# Tuning a nanobody against a YolD-like protein

The target is a YolD-like protein: MEEKTVSPIKKLTKLVTHTSYQLFDSFVNDTEKIAENVRLQRKFILELQKAATQHSLVILQVRANHKSNKYETLSGWVATKTIEKEVVMIRLRNQGQQLRMIPIEQIERITSLSPAGTQERLSK

The starting nanobody, numbered sequentially along its chain: QVQLQESGGGLVQPGGSLRLSCAASGDTDGIIKVGWYRQSPGKQRELVATITVFGNTEHVYSVKGRFTISRENAKNAWYLQMNSLKPEDTGVYYCHAGRVFRPSSWGQGTQVTVSS

Co-folded model of the target and the binder:
């Protein structure tokens, strides 16, 4: 006796499986990008805290927002000894020593220069 | 972009003095080191003196004791005080700004002529 195969179910299963792979691959890529961003932000925070202790000049390349392709260059000194809420306060070198709050996520590159002559460079 | 404008060159007798100025405008936040270079006719441009963002200076031996590089951080301006000038100091003097995240930049030069 020939049993009616689950052919429509198998087609739906293949379609669901194919769609699940596409969603899974997208999810894995997004998760890896988030994890890499967290690691980079921690490296930036550590470098900024080190620059505060060493009184290093920091030179930052900063996005206007996380989706912008426009960058600006800022320079100055870390104004606080600790970095809270993933923002850094920078006393600007070239704007009357104004304080500027910069979200760490918007930092693209850091160069720090210590008075002793050591230089550190970090980039996303 | 950053723009560098030199000034203060001229004609002076041996033993005289001149003060060169370099003013930066535009995107100056990346500047970490400024130098004065000079070029005599028929020769390559050569370093004269440098100053870092922290005020550390270096002068080439031929000008040490006679020339002094300095800066005015708040105004993005640098100076070369040239004393006891000699005919071999004749040339075009260029300001050079070393930058992070951007290529270095040069001024257009200012002529210094030391002759009797």
């Amino acid at each position: 006796m020939e049993e009616k195969t689950v052919s429509p179910i198998k087609k739906l299963t293949k379609l669901v499986t194919h769609t699940s792979y596409q969603l899974f691959d997208s999810f894995v890529n997004d998760t890896e990008k988030i994890a890499e961003n967290v690691r980079l932000q921690r490296k930036f925070i550590l470098e900024l805290q080190k620059a505060a202790t060493q009184h290093s000049l920091v030179i930052l390349q900063v996005r206007a927002n996380h989706k912008s392709n426009k960058y600006e260059t800022l320079s100055g000194w870390v104004a606080t000894k600790t970095i809270e809420k993933e923002v850094v306060m920078i006393r600007l070198r070239n704007q009357g020593q104004q304080l500027r709050m910069i979200p760490i996520e918007q930092i693209e590159r850091i160069t720090s220069l210590s008075p002793a002559g050591t230089q550190e460079r970090l980039s996303k | 972009q950053v723009q560098l404008q030199e000034s203060g060159g001229g004609l002076v007798q041996p033993g005289g003095s001149l003060r060169l100025s370099c003013a930066a405008s535009g995107d100056t936040d990346g500047i970490i080191k400024v130098g004065w270079y000079r070029q005599s006719p028929g020769k390559q441009r050569e370093l004269v003196a440098t100053i870092t963002v922290f005020g550390n200076t270096e002068h080439v031996y031929s000008v040490k004791g006679r020339f002094t590089i300095s800066r005015e951080n708040a105004k993005n301006a640098w100076y070369l005080q040239m004393n006891s000038l000699k005919p071999e100091d004749t040339g075009v003097y260029y300001c050079h700004a070393g930058r992070v995240f951007r290529p270095s930049s040069w001024g257009q030069g200012t002529q210094v002529t030391v002759s009797s």

All structures here are computed, and whether a change helps, harms or preserves binding is a prediction rather than a measurement.

1. Does changing aspartate 27 to glycine, aspartate 29 to valine, isoleucine 31 to proline and phenylalanine 54 to glutamate improve the fit? In the binder's CDR1 loop, Asp27 grazes the target's Thr73, and Ile31 makes a backbone hydrogen bond to Arg93. Asp29 lies against target residues Thr73 to Ser75 and hydrogen-bonds to Ser75, Arg93 and Asn94. Phe54, in CDR2, covers the target's Leu57 and Leu113 to Pro115. No, predicted binding worsens greatly, with no reliable pose. Valine cannot make aspartate's side-chain hydrogen bonds, and glutamate brings charge to a greasy patch, so either could contribute.

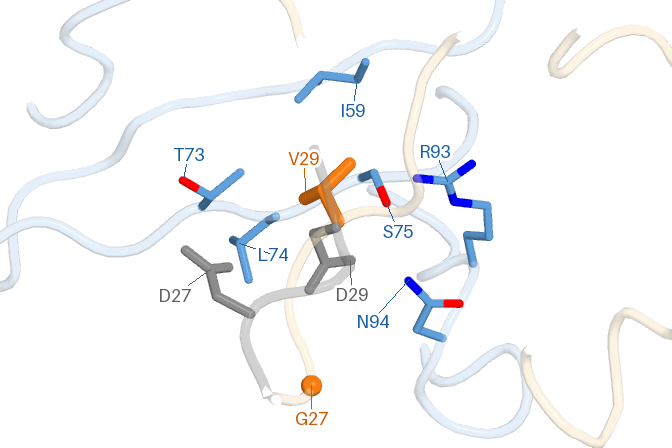
Aspartate 29 to valine and aspartate 27 to glycine, overlaid on the earlier pose near Thr73 and Ser75, with old side chains gray, new ones orange and target residues blue. Throughout, dashed lines are the polar contacts of just the one model drawn; the text follows the consensus of the predictions, so the two can differ.

2. What do glycine 30 to proline, valine 53 to glutamine, phenylalanine 54 to leucine and arginine 102 to phenylalanine do to binding? Gly30 skims the target's Ile59, Thr73 and Arg93, Val53 rests on its Leu57 and Arg93 near Phe54, and Arg102, in CDR3, brushes its Gln61. They are predicted to impair it severely, leaving the complex uncertain. Proline may distort CDR1, though no single substitution can be blamed.

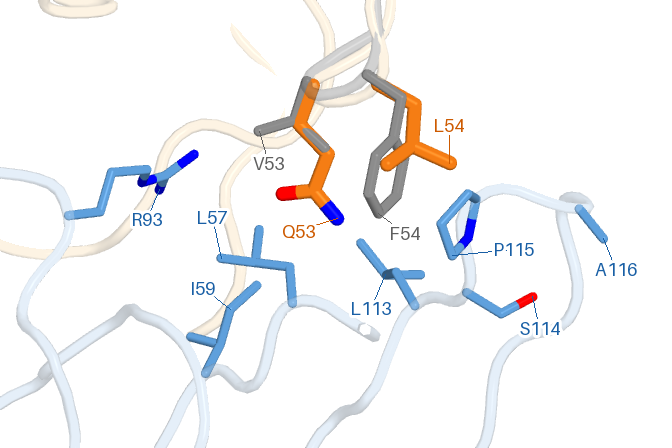
Phenylalanine 54 to leucine and valine 53 to glutamine, overlaid on the earlier pose by the target's Leu57, Arg93 and Leu113.

3. Is a variant with valine 53 to isoleucine, phenylalanine 54 to histidine, asparagine 56 to alanine and phenylalanine 101 to leucine predicted to bind less well than the running best? Val53 and Phe54 share the target's Leu57, Asn56 just reaches its Pro115, and Phe101 spreads from CDR3 across its Ile59 to Gln61, Arg109 and Ile110. Yes, it is expected to bind far less well, and it finds no dependable pose. Leucine may be too small to replace that broad ring.

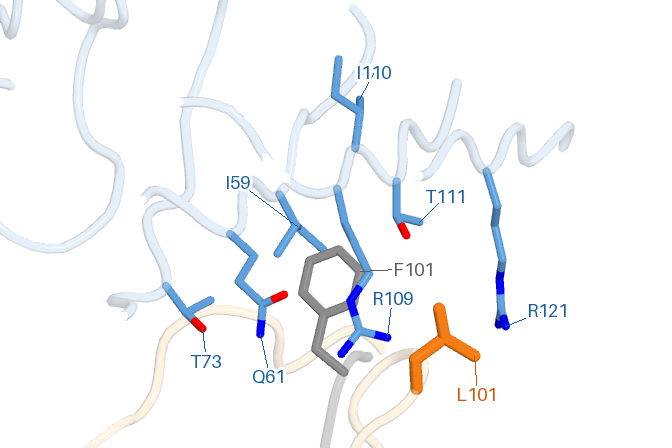
Phenylalanine 101 to leucine, overlaid on the earlier pose near the target's Ile59, Gln61 and Arg109.

4. Do aspartate 29 to threonine, isoleucine 32 to leucine, phenylalanine 54 to leucine and valine 100 to isoleucine strengthen or weaken the complex? Asp29 bonds to the target's Ser75 and Asn94, Ile32 and Phe54 meet its Leu113, and Val100 sits on its Ile59 and Thr111. They weaken the modelled complex sharply, and its arrangement becomes unclear. Even swaps among similar hydrophobic residues alter shape, and threonine lacks aspartate's carboxylate.

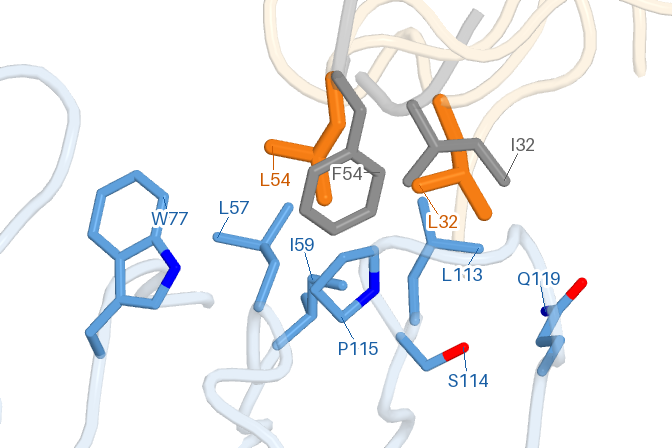
Phenylalanine 54 to leucine and isoleucine 32 to leucine, around the target's Leu57, Ile59 and Leu113.

5. Is the effect of lysine 33 to serine and valine 100 to alanine positive, negative or null? Lys33 has no lasting contact with the target, while Val100 touches its Ile59 and Thr111. The predicted effect is about null, so the starting design stays. Ser33 also makes no stable contact, Ala100 keeps both of valine's partners, and Phe101 now reaches Thr111 too. A methyl group seems sufficient at position 100.

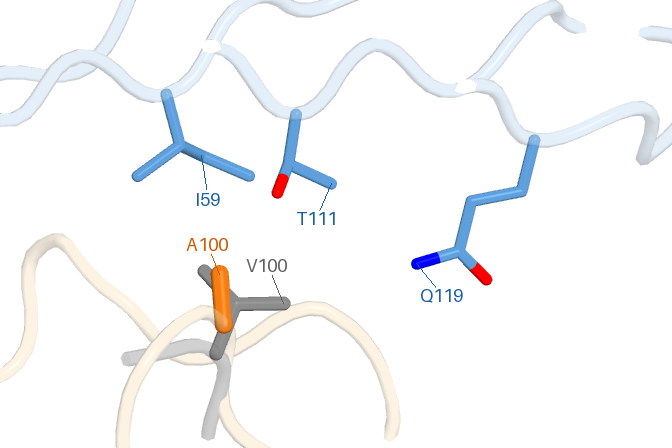
Valine 100 to alanine, beside the target's Ile59 and Thr111.

6. Do aspartate 29 to glycine and phenylalanine 54 to methionine improve complementarity? The old residues hold separate target patches, Asp29 around Ser75 and Phe54 around Leu113. No, computed binding worsens, and no convincing pose emerges. Glycine gives up the side-chain hydrogen bonds and may loosen the loop, although methionine could share the blame.

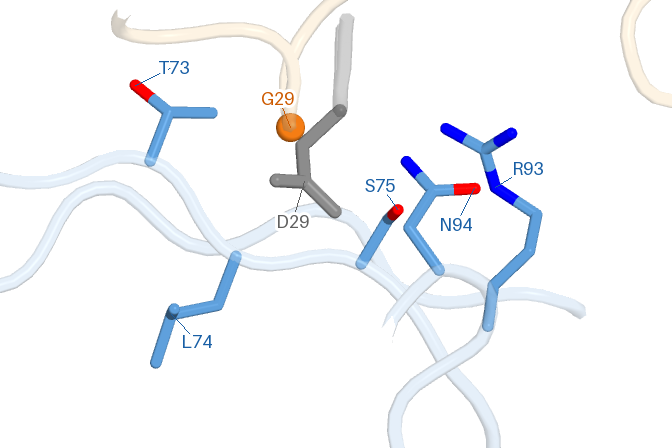
Aspartate 29 to glycine, near the target's Ser75, Arg93 and Asn94.

7. How does binding respond to aspartate 27 to threonine, aspartate 29 to asparagine, glycine 30 to isoleucine and phenylalanine 54 to alanine? Asp27 and Gly30 lightly touch the target's Thr73 on either side of Asp29's hydrogen bonds, while Phe54 covers the Leu113 patch. Predicted binding falls steeply, and the binder cannot be placed with confidence. Asparagine keeps aspartate's shape without its charge, but crowding at 30 or lost surface at 54 could equally explain the result.

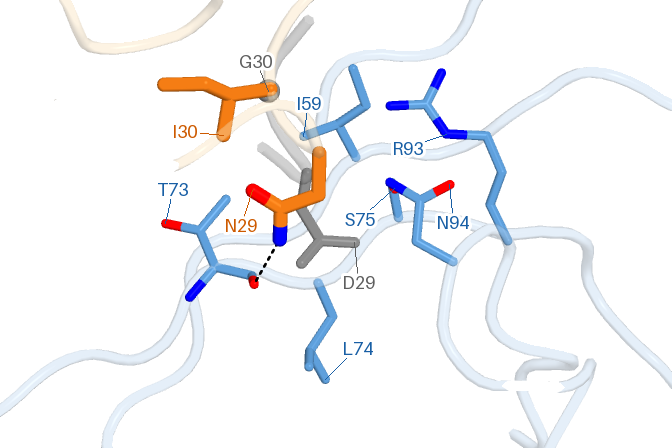
Aspartate 29 to asparagine and glycine 30 to isoleucine, by the target's Ile59, Thr73 and Ser75.

8. Are valine 53 to glutamate and valine 100 to alanine expected to make a poorer binder? Val53 leans on the target's Leu57 and Arg93, and Val100 on its Ile59 and Thr111. No, the variant is predicted to bind far better, and it becomes the running best. Glu53 keeps Leu57, adds Trp77 and forms a salt bridge with Arg93, while Ala100 retains its contacts. The binder's Ile32, Thr52 and Phe54 also pick up the target's Gln119, Leu113 and Ser56, respectively. Since alanine 100 was part of a neutral pair in step 5, the new charge pairing probably drives the gain.

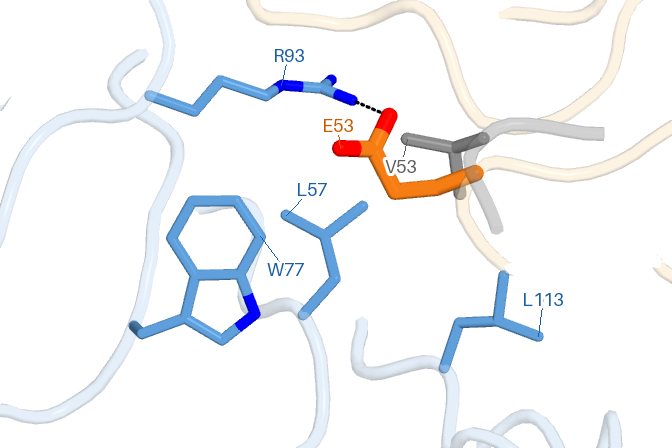
Valine 53 to glutamate, among the target's Leu57, Trp77 and Arg93.

9. Is the complex stronger or weaker with threonine 52 to tryptophan, glutamate 53 to isoleucine, phenylalanine 54 to asparagine and alanine 100 to threonine? Thr52 and Phe54 contact the target's Leu113, Glu53 pairs with its Arg93, and Ala100 meets its Ile59 and Thr111. It is computed to be much weaker, with no trustworthy pose. Isoleucine cannot form the salt bridge, and tryptophan may be too bulky at 52.

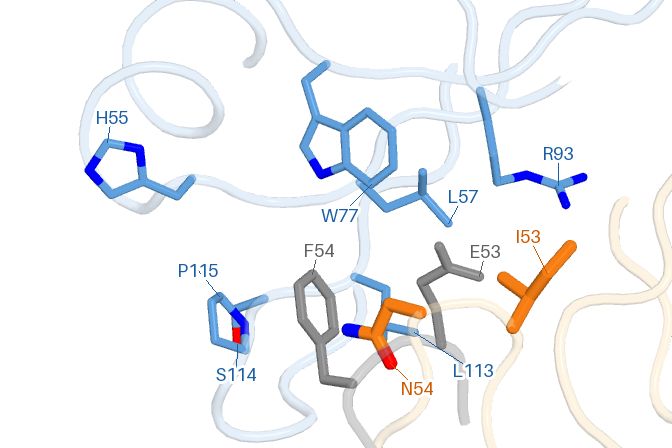
Phenylalanine 54 to asparagine and glutamate 53 to isoleucine, near the target's Leu57, Arg93 and Leu113.

10. Which way do aspartate 29 to serine and phenylalanine 101 to tyrosine move predicted affinity? Asp29 bonds to the target's Ser75, Arg93 and Asn94, and Phe101 spans the strands carrying its Ile59 and Ile110. The computed effect is strongly negative, and the pose is left in doubt. Serine may be too short for aspartate's bonds, or tyrosine's hydroxyl may not fit.

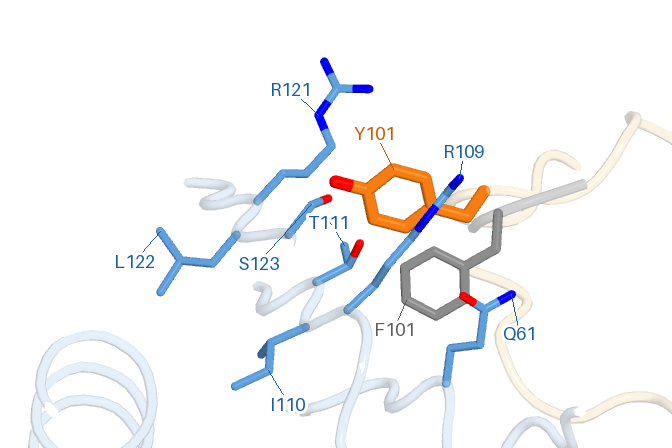
Phenylalanine 101 to tyrosine, overlaid on the earlier pose by the target's Gln61, Arg109 and Ile110.

11. Do threonine 28 to leucine and aspartate 29 to tyrosine suit the interface better? Thr28 only grazes the target's Arg93 and Asn94, while Asp29 nestles against its Thr73 to Ser75. No, modelled binding is far worse, without a credible pose. A large ring probably cannot take the place of a compact, hydrogen-bonded carboxylate.

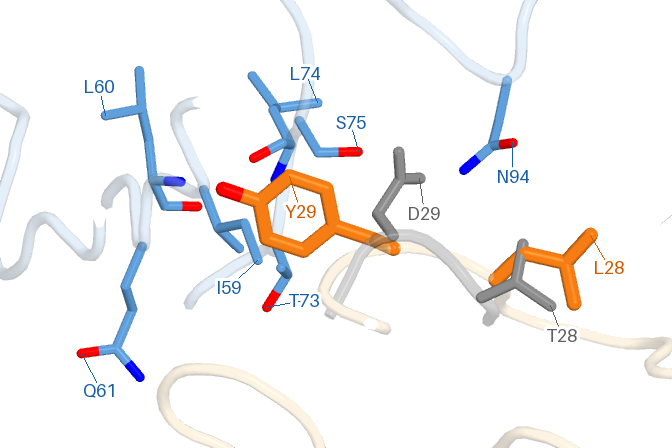
Aspartate 29 to tyrosine and threonine 28 to leucine, overlaid on the earlier pose near the target's Thr73, Ser75 and Asn94.

12. What about glycine 30 to alanine with threonine 52 to asparagine? Gly30 lies at the edge of the target's Ile59, Thr73 and Arg93, and Thr52 rests on its Leu113. The pair improves predicted binding and is carried forward. Both new residues keep the same partners, so the contacts do not explain the gain. Alanine may steady CDR1 by restricting its backbone, but that is a guess.

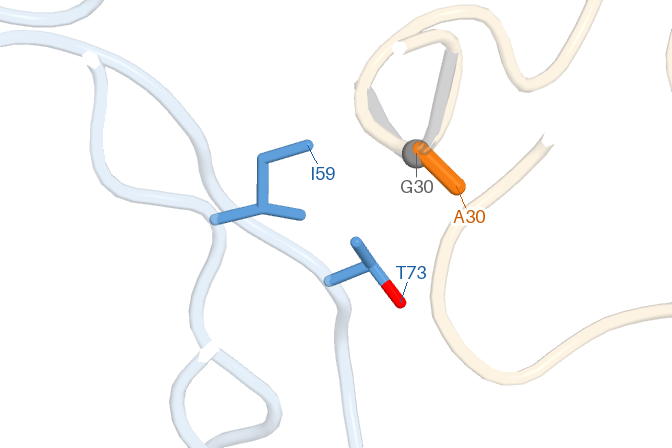
Glycine 30 to alanine, next to the target's Ile59 and Thr73.

13. Does predicted binding suffer with threonine 28 to isoleucine, phenylalanine 54 to valine, glycine 98 to serine and arginine 99 to leucine? Thr28 skims the target's Arg93 and Asn94, and Phe54 covers its Ser56, Leu57 and Leu113 to Pro115. Gly98 and Arg99, in CDR3, make no consistent contact. No, the variant is expected to bind better and takes over as the running best. Ile28 settles on Asn94, Val54 keeps only Leu113 and Pro115, and Ser98 and Leu99 stay clear. The binder's Asn56 gains a hydrogen bond to the backbone of the target's Gly117. Against that, Ile32 loosens from Ile59 and Leu113, Glu53 leaves Leu57, and the framework's Arg71 comes near the like-charged target Arg93. The credit cannot be divided, but position 54 evidently does not require a ring here.

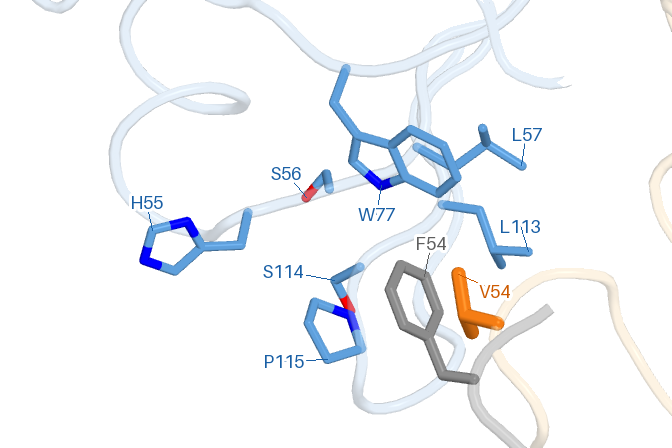
Phenylalanine 54 to valine, near the target's Leu57, Leu113 and Pro115.

14. Do isoleucine 31 to leucine and phenylalanine 101 to valine tighten or loosen the complex? Ile31's backbone bonds to the target's Arg93, and Phe101 covers its Ile59 to Gln61 and Arg109 to Thr111. They are predicted to loosen it greatly, and no clear pose remains. Leucine could in principle keep a backbone bond, so the lost ring is the likelier cause.

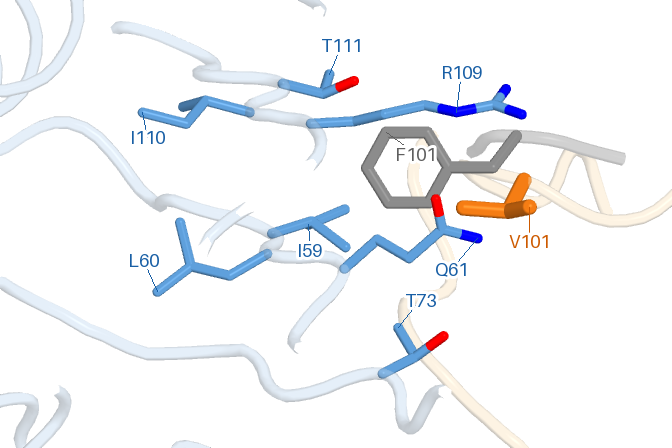
Phenylalanine 101 to valine, overlaid on the earlier pose among the target's Ile59, Gln61 and Thr111.

15. Are asparagine 52 to leucine and arginine 102 to threonine positive, negative or null for predicted affinity? Asn52 sits against the target's Leu113, and Arg102 by now hydrogen-bonds to its Thr73. The computed effect is negative. Leu52 only brushes Leu113 and Gly117, Thr102 loses steady contact, and Asn56 drops its bond to Gly117. Threonine probably lacks arginine's reach, and leucine may shift CDR2.

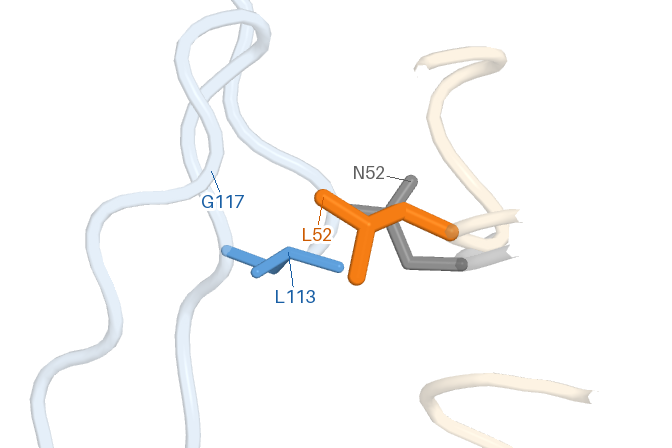
Asparagine 52 to leucine, beside the target's Leu113 and Gly117.

16. Do isoleucine 32 to threonine and asparagine 56 to aspartate give a better match to the target? Ile32 lightly touches its Ile59, Thr111, Leu113 and Gln119, and Asn56 bonds to the backbone of its Pro115 and Gly117. No, predicted binding is much poorer, and the pose is unreliable. Aspartate cannot donate hydrogen bonds to backbone carbonyls as asparagine can, and threonine may suit the largely hydrophobic surroundings less well.

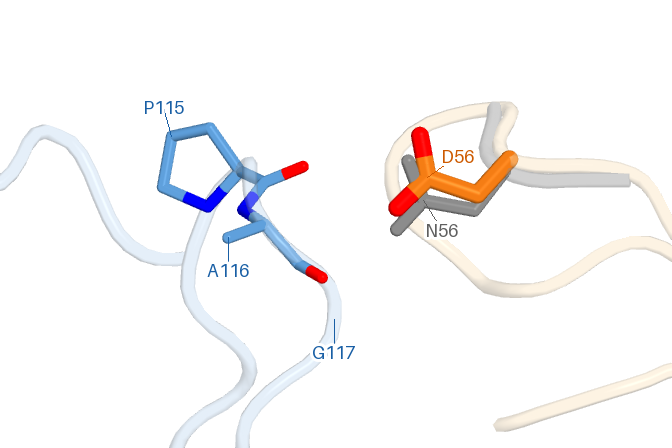
Asparagine 56 to aspartate, overlaid on the earlier pose by the target's Pro115, Ala116 and Gly117.

17. What happens to binding with glutamate 53 to valine and alanine 100 to valine, which restore both starting residues? Glu53 forms the salt bridge to the target's Arg93, and Ala100 touches its Ile59. The modelled binding is impaired. Val53 lies on Leu57 and Arg93, Val100 on Ile59 and Thr111, and a few other contacts appear. However, the salt bridge is gone, as are the backbone bonds from Asp29 and Ile31 to Arg93 and Phe101's contact with Thr111. Glutamate may therefore also hold Arg93 in place for CDR1.

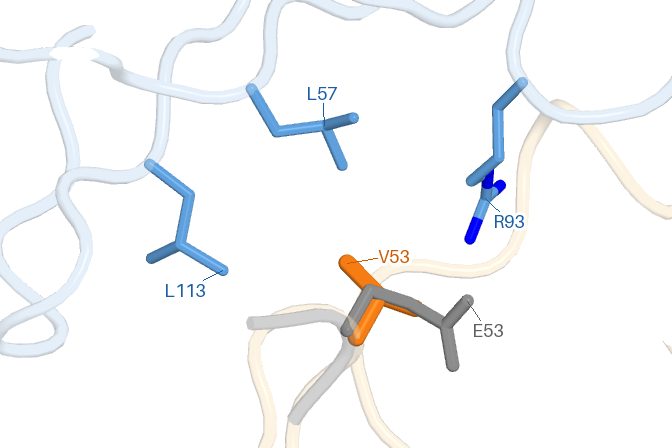
Glutamate 53 to valine, by the target's Leu57, Arg93 and Leu113.

18. Do isoleucine 28 to methionine and isoleucine 32 to asparagine leave a variant that is expected to bind less well? Ile28 rests on the target's Asn94, and Ile32 sits loosely near its Ile59 and Leu113. Yes, far less well in the prediction, with no settled pose. Such modest contacts hardly explain so large a loss, and Ile32 may instead help shape the loop.

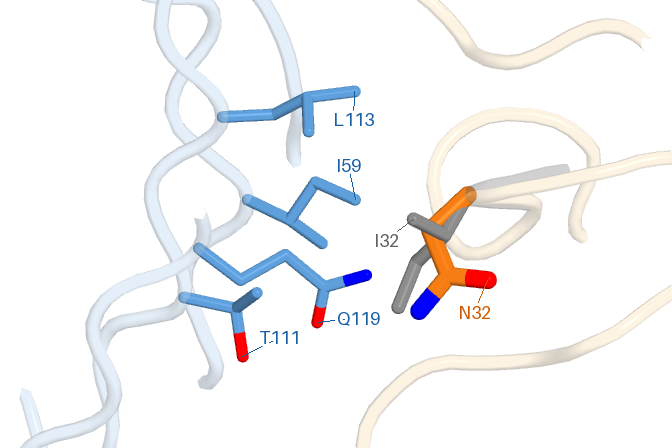
Isoleucine 32 to asparagine, overlaid on the earlier pose near the target's Ile59, Thr111 and Leu113.

The best design overall comes from step 13 and carries the substitutions of steps 8, 12 and 13. It has a confidently modelled interface and is predicted to bind far better than the start.

Its sequence is: QVQLQESGGGLVQPGGSLRLSCAASGDIDAIIKVGWYRQSPGKQRELVATINEVGNTEHVYSVKGRFTISRENAKNAWYLQMNSLKPEDTGVYYCHASLAFRPSSWGQGTQVTVSS

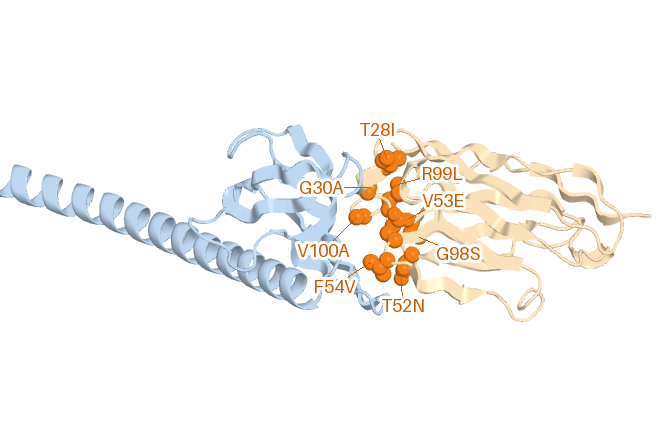
The final complex, with the target pale blue, the binder pale orange and side chains that differ from the start as orange spheres.

The predictions favor a binder that engages the target's Arg93 from two loops, with glutamate at 53 and backbone hydrogen bonds from positions 29 and 31. They favor aspartate at 29 for the target's Ser75 and Asn94, and phenylalanine at 101 across the strands bearing Ile59 and Thr111. Every variant replacing either did worse, though always alongside other substitutions.

Around these anchors, the favored design has alanine at 30 and 100, isoleucine at 28 and 32, and asparagine 52 and valine 54 against the target's Leu113. Asn56 supplies hydrogen bonds to the target backbone at Pro115 and Gly117, and Arg102 reaches its Thr73. The predictions argue against removing the charge at 29 or 53, altering the ring at 101, making position 32 polar, putting an acid at 56, or adding proline to CDR1, with the caution that none of these was tried alone.